The binder covers a varied surface on the major sperm protein of Bursaphelenchus: a helical patch of leucines and aromatic rings, neighboring loops that mix hydrophobic and charged side chains, and a set of strands dotted with glutamates.

Target sequence: MPVTLEPHEERRGSIYALSNSSSYSNLAETFNLHTEILPNKPHEPTFKLGLEPIDGACFRIDQNHSEPAHIRIFLENNTDQRQTFKIKTTLTEKLRAKPPLGIIEPHSELSIRISYNAKEIPDGLHYIAIYHIKLTDQTDEELKDLREFWKKNPNFDGVRRIVLNFEIDFADE

Starting design, an 83-residue minibinder: SERRARMRAIRAKARAVGEQVNAGTFTDAEAEAIVFESREDLRDFVVVALFNIADDSSLSPEKQEEYLQVLVGIVDIYKRRNQ

The two are predicted to dock like this:
């Protein structure tokens, strides 16, 4: 059975502050920014990991082959403390992440493969949300089951949302 | 890796600009002093800065617009230098 991501369902906050700015519109046009930036909610802490791609990501769907579309994201822990992360998505049935949660050692990077298992473009706005918690005094035994750890420790230290885009890849001769 | 080093430098540059704007110490002279080796570096700098603005829930709309205007100014300087 493929590993599915946890669902991310929340009341959508307004992001109109940036999109209503003529300065933002200027920057978006200049650099052809076609992805929506989803701000954190007012009480959510700032994301503290390095992240690539730095904006949204695009799945290129090949309808001529059965293989899923894949993207890769990179998380970098530039702190002196271990960090655990967890990924949620709006596309729980169609997206897989490997790994969907894990630990990043201090001053280390971790790569995550995200797979889209459908061949149609989904309706609506879709994203992944990446959460992280700084680890301080936790023992290896406490961290043996990260899903349980996250259930017991819901107060995260940072979050970022990355919009997912989808294109049909026509491999015409 | 070179990719990580490049992105760390871009993130540091964006953070420094954001800190100076927040402190009210960012000047036109400082905008003129920023050098980008490529349009791709400038684009990645702008995107990083936009996420920094979006992620910071403590920013007022007025401060967000101030940051955005600074970014437009930095881009305008780059365009002028690379015509």
């Amino acid at each position: 059975m493929p590993v599915t991501l946890e669902p991310h369902e929340e009341r959508r906050g307004s992001i109109y502050a940036l999109s209503n700015s003529s300065s933002y519109s200027n920057l978006a046009e200049t650099f052809n920014l076609h992805t929506e930036i989803l701000p954190n909610k007012p009480h959510e802490p700032t994301f503290k990991l390095g992240l690539e791609p730095i904006d949204g990501a695009c799945f290129r769907i090949d309808q001529n082959h059965s293989e899923p579309a894949h993207i890769r994201i990179f998380l970098e822990n530039n702190t002196d403390q271990r960090q655990t992360f967890k990924i949620k998505t709006t596309l729980t049935e169609k997206l897989r992440a490997k790994p969907p949660l894990g630990i990043i050692e201090p001053h280390s990077e971790l790569s995550i493969r995200i797979s889209y298992n459908a061949k149609e473009i989904p309706d609506g706005l879709h994203y992944i949300a990446i959460y992280h918690i700084k680890l301080t005094d936790q023992t290896d035994e406490e961290l043996k089951d990260l899903r349980e750890f996250w259930k017991k420790n819901p107060n995260f230290d940072g979050v970022r949302r990355i919009v997912l885009n989808f294109e049909i890849d026509f491999a015409d001769e | 890796s070179e990719r990580r080093a490049r992105m760390r430098a871009i993130r540091a540059k964006a953070r420094a600009v954001g800190e100076q704007v927040n402190a009210g110490t960012f000047t036109d002279a400082e905008a003129e002093a920023i050098v980008f080796e490529s349009r791709e570096d400038l684009r990645d700098f702008v995107v990083v800065a936009l996420f920094n603005i979006a992620d910071d829930s403590s920013l007022s709309p007025e401060k967000q617009e101030e940051y955005l205007q600074v970014l437009v100014g930095i881009v305008d300087i780059y365009k002028r230098r690379n015509q």

All structures and binding outcomes here come from computation, not measurement. Each trial edits the parent, meaning the best design so far.

Trial 1 makes V47R in binder helix 3, where valine rests against target I54. Computed binding goes down. The arginine reaches target L33 and I54 and forms a salt bridge with target D55, but a backbone hydrogen bond between binder A54 and target N40 disappears, as does binder R11's pairing with target E52. Fitting the longer side chain may disturb the wider interface.

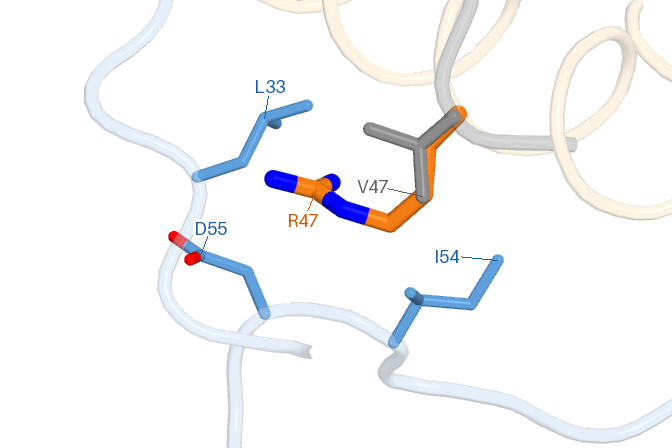
V47R beside target L33, I54 and D55, with the old side chain gray, the new one orange and target residues blue. These views use one predicted model apiece and draw its polar contacts as dashes; only those that persist from model to model count as bonds in the text.

Trial 2, R11Q, replaces a helix 1 arginine that touches target G50, hydrogen-bonds to the L51 backbone and pairs with E52 and E76. The predicted effect is neutral, and the parent stays. Glutamine only grazes target G50 and L51, suggesting that the arginine's salt bridges contribute little overall.

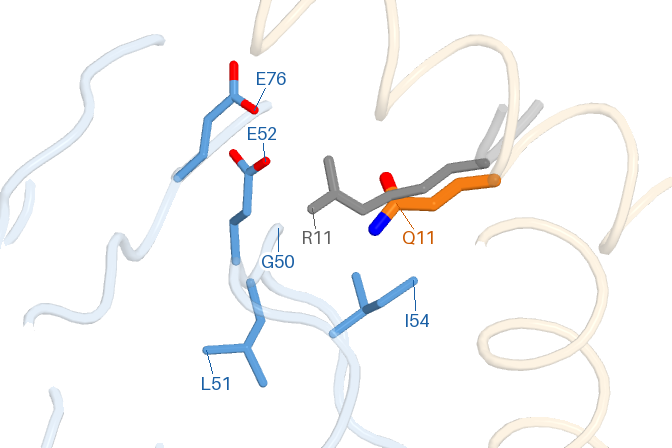
R11Q near target G50, L51, E52 and E76.

Trial 3 exchanges the same salt-bridging arginine for histidine, R11H. This is predicted to be tolerated, but is not kept. Histidine makes only glancing contact with target L51 and I54, again implying an undemanding position.

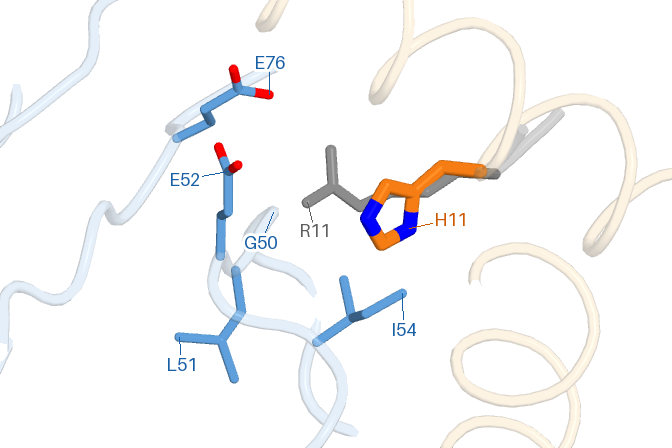
R11H near target G50, L51, E52, I54 and E76.

Trial 4 combines F51R and D55N in helix 3. Binder F51 lies against target I37, I54 and R160, while binder D55 forms a salt bridge with that same arginine. The pair is expected to hurt. The new R51 hydrogen-bonds to the target I54 backbone but puts positive charge near target R160, and N55 finds no stable partner. Trading attraction for repulsion is a plausible cause, though neither edit is tested alone.

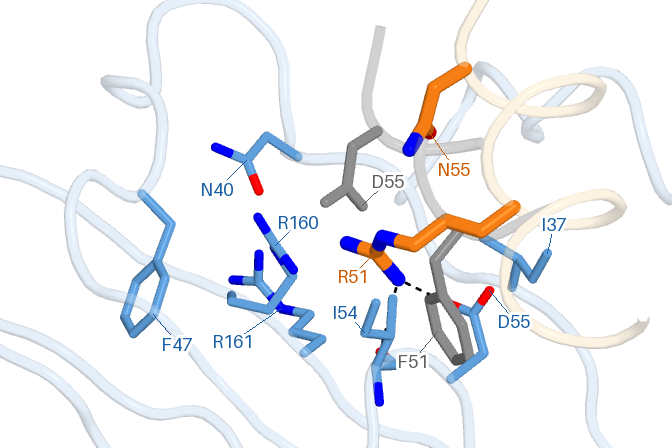
F51R and D55N among target I37, N40, I54 and R160.

Trial 5 makes R8Q in helix 1, where arginine just brushes target E76 and N78. Computed binding holds about level, so the parent is retained. Glutamine hydrogen-bonds to target N78, a bond that may be worth little more than those it could make with water.

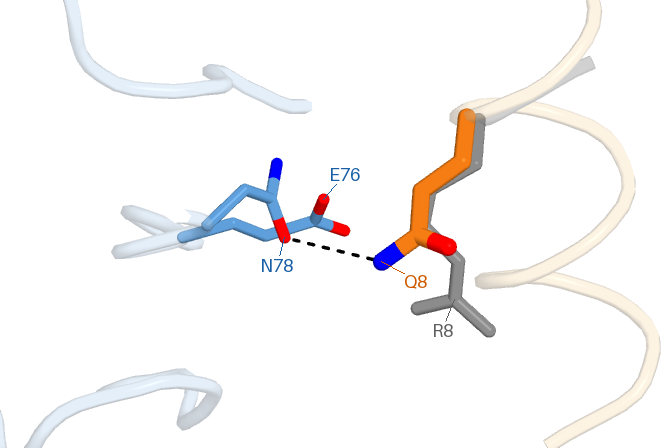
R8Q beside target E76 and N78.

Trial 6 pairs D55R with E65Y, replacing the binder's partner for target R160 and a helix 4 glutamate that hydrogen-bonds to target S21 and S23. The predicted effect is strongly negative. The binder cannot be placed reliably, so its new contacts are unknown. Repulsion from target R160 and loss of the serine bonds are both possible causes.

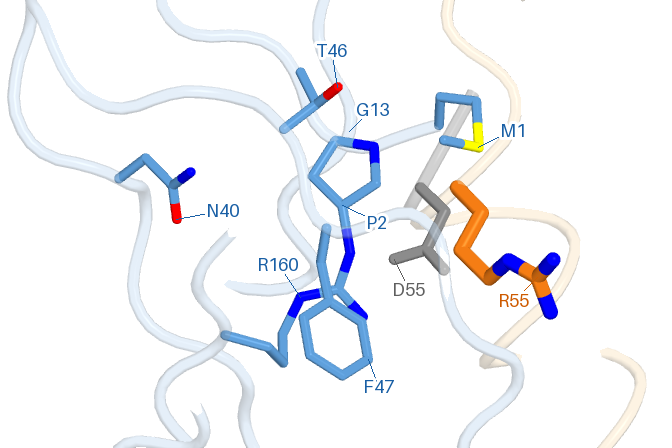
D55R with target N40, T46, F47 and R160.

Trial 7 brings together F51N, at the ring touching target I37, I54 and R160, and Q64I, at a helix 4 glutamine that skims target A17. Computed binding goes up, and this design becomes the parent. N51 hydrogen-bonds to the target I54 backbone and stays against R160, while I64 lightly touches target L18. Asparagine may suit the site by offering the bond seen with arginine without its charge, but the gain belongs to the two edits together.

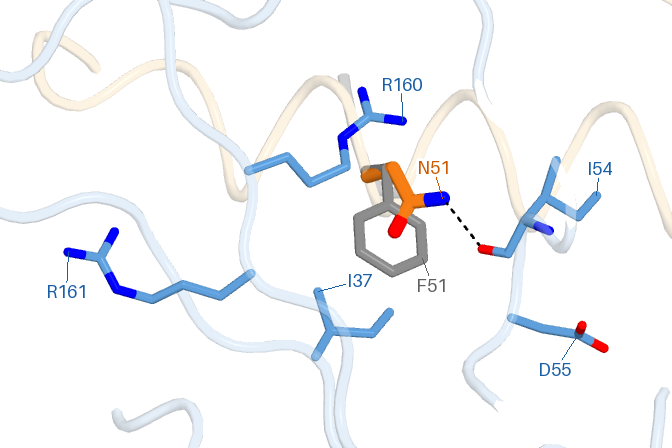
F51N near target I37, I54 and R160.

Trial 8, R4K, alters a helix 1 arginine that lies against target E76 and E109 and forms a salt bridge with the latter. The variant is expected to be a much weaker binder. Lysine keeps the contact with target E76 but loses E109. Since the charge is unchanged, arginine's reach and broad hydrogen-bonding tip probably matter here.

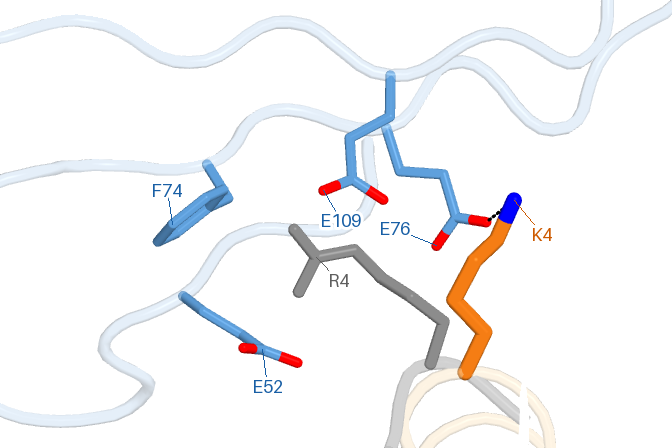
R4K facing target E52, F74, E76 and E109.

Trial 9 makes L50D in helix 3, where leucine sits against target Y24 and I37. The edit is predicted to be severely damaging. No dependable bound arrangement emerges. A short carboxylate would probably give up hydrophobic contact while bringing negative charge toward target D55.

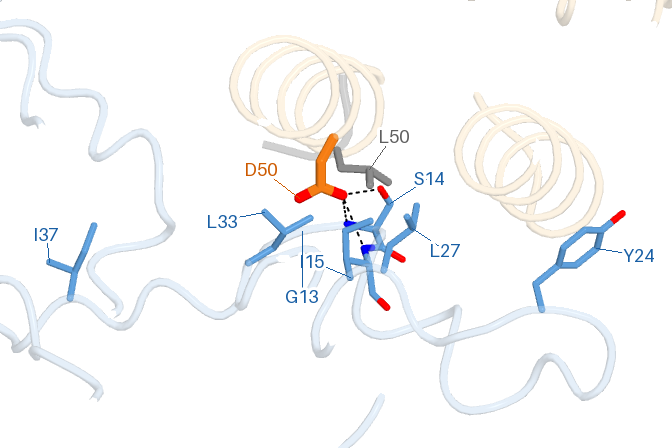
L50D with target Y24, L27, L33 and I37.

Trial 10, L50R, replaces that same leucine beside target Y24 and I37. It is predicted to be advantageous and is carried forward. Arginine preserves both contacts, reaches target L18, hydrogen-bonds to Y24 and forms a salt bridge with target D55. Unlike aspartate, it has a long hydrocarbon stem that can apparently stand in for leucine, with a tip that complements the nearby acid.

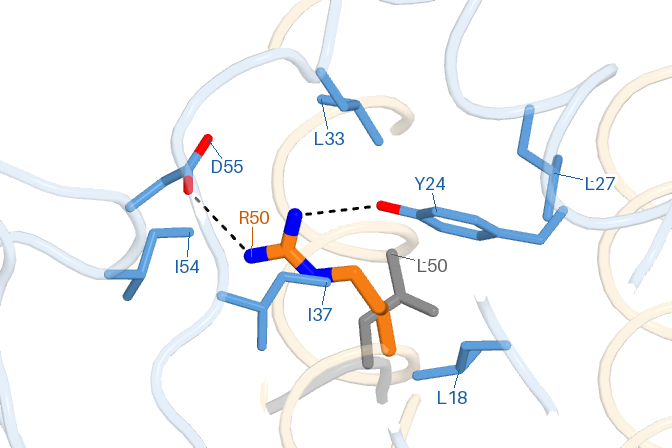
L50R among target L18, Y24, I37 and D55.

Trial 11 makes L71F at a helix 4 leucine touching target L27. Computed binding goes down. Phenylalanine meets the same residue and finds no other partner, so its rigid ring may add bulk without improving the fit.

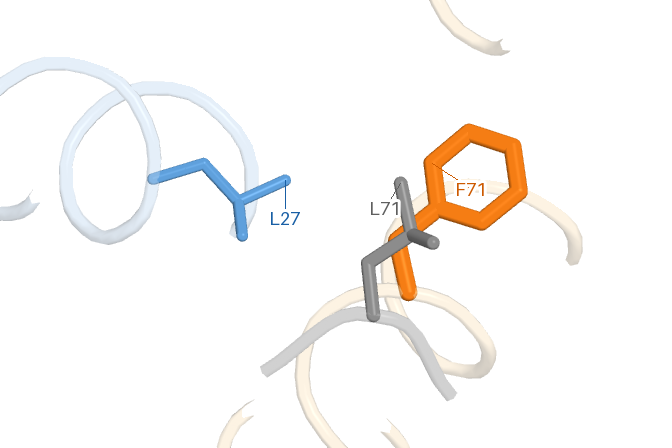
L71F beside target L27.

Trial 12 joins M7Q with D55M. Binder M7, in helix 1, contacts target E52 and I54, and binder D55 pairs with target R160. The result is expected to be a weaker binder. Q7 retains only target E52, while M55 lies against target L38, P39 and R160. That added packing apparently fails to repay the lost salt bridge, the lost I54 contact, or both.

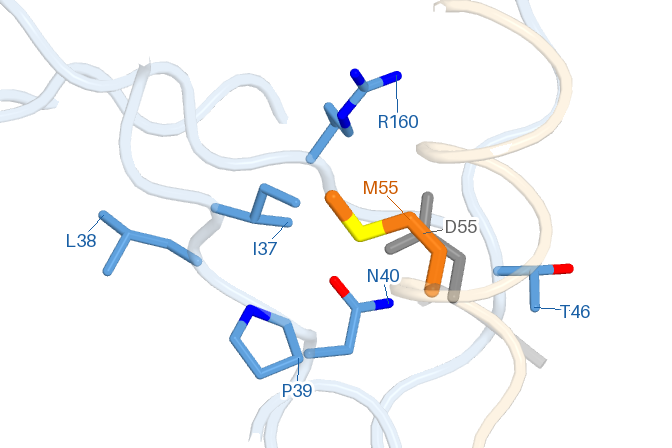
D55M near target L38, P39 and R160.

Trial 13, R43E, reverses the charge of a helix 3 residue that leans on target F31 and pairs with target D55. Computed binding is essentially unchanged, and the parent keeps its arginine. Glutamate loses the salt bridge but still touches target F31, suggesting that charge is not decisive here.

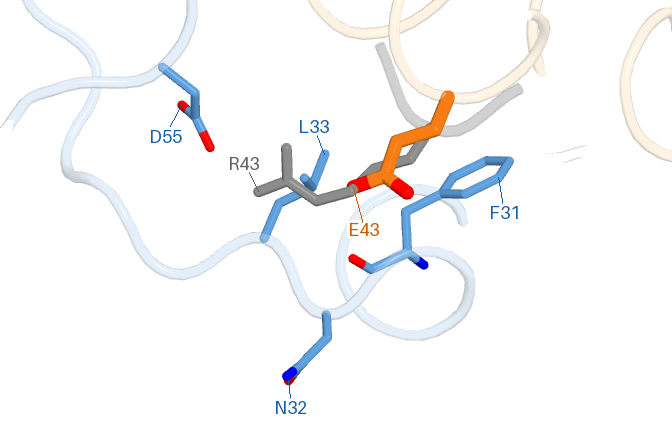
R43E beside target F31, L33 and D55.

Trial 14 makes V47A at a valine that now contacts target L33, I54 and D55. Computed binding goes down sharply. Alanine reaches only target L33, and binder R50's hydrogen bond moves from the side chain of target Y24 to its backbone. With arginine also unfavorable in an earlier parent, this site seems to suit a compact, branched hydrophobic residue.

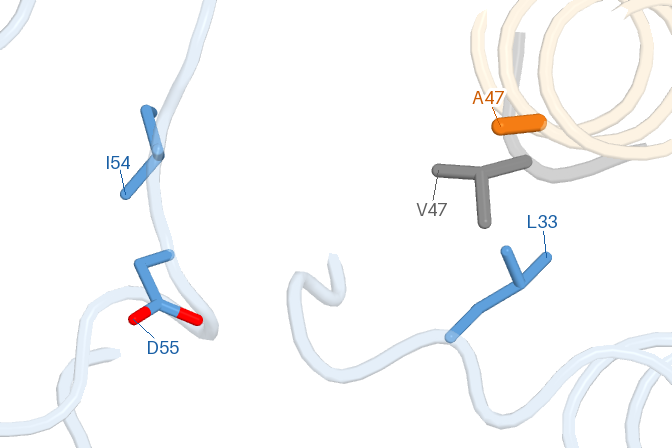
V47A with target L33, I54 and D55.

Trial 15 places two threonines in helix 3, I53T and A54T. Binder I53 rests on target L18, and A54 sits at the fringe of target S14, L18, I37 and P39. Together the edits are expected to hurt considerably. T53 has no lasting target contact, T54 makes only faint ones, and binder R50 loses its salt bridge with target D55. Lost hydrophobic contact and threonine's poor fit in helices could both contribute.

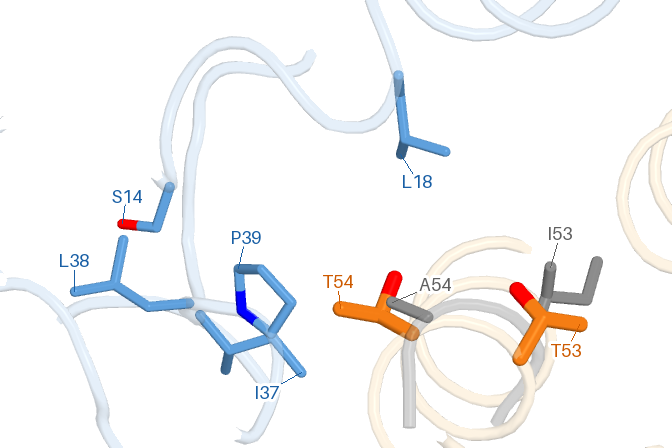
I53T and A54T near target S14, L18, I37 and P39.

Trial 16, R39W, changes a helix 3 arginine that hydrogen-bonds to the target T30 backbone and touches F31. The predicted effect is positive, and the edit is kept. Tryptophan gives up the hydrogen bond and settles against both residues, probably because its broad ring suits this aromatic patch. Binder D55 also gains contacts with target N40 and T46, so part of the benefit may be indirect.

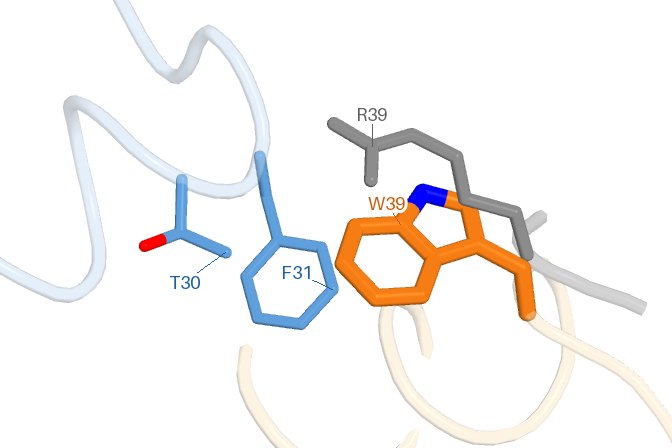
R39W beside target T30 and F31.

The best design overall carries R39W, L50R, F51N and Q64I. It is expected to be a much stronger binder than the starting design, and its interface is modelled with confidence.

Final sequence: SERRARMRAIRAKARAVGEQVNAGTFTDAEAEAIVFESWEDLRDFVVVARNNIADDSSLSPEKIEEYLQVLVGIVDIYKRRNQ

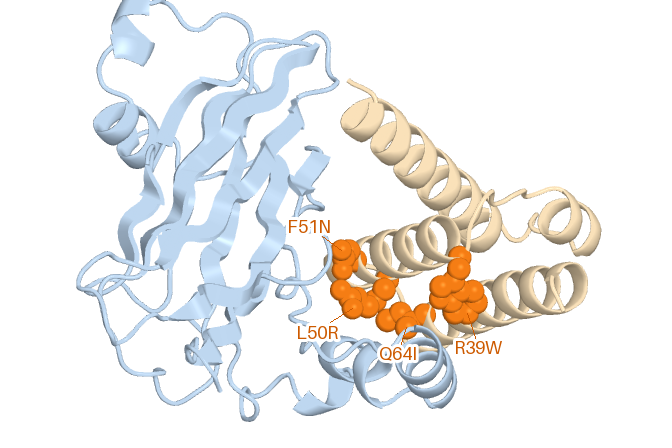
The final complex, with the target pale blue, the binder pale orange and side chains that differ from the start shown as orange spheres.

The predictions favor an interface centered on binder helix 3: tryptophan at position 39 against target T30 and F31, valine at 47 against target L33 and I54, and arginine at 50 spanning target Y24, I37 and D55. Asparagine at binder position 51 and isoleucine at 64 are favored as a pair. On the flanking helices, the predictions prefer arginine to lysine at position 4, facing target E76 and E109, and leucine to phenylalanine at 71, against target L27. Binder positions 8, 11 and 43 accept the substitutions tried.

Binder D55, opposite target R160, looks worth preserving, as does binder I53 against target L18, although both were changed only alongside other edits. The predictions argue against an acid at binder position 50, a tiny or long charged side chain at 47, paired threonines at 53 and 54, and added positive charge near target R160.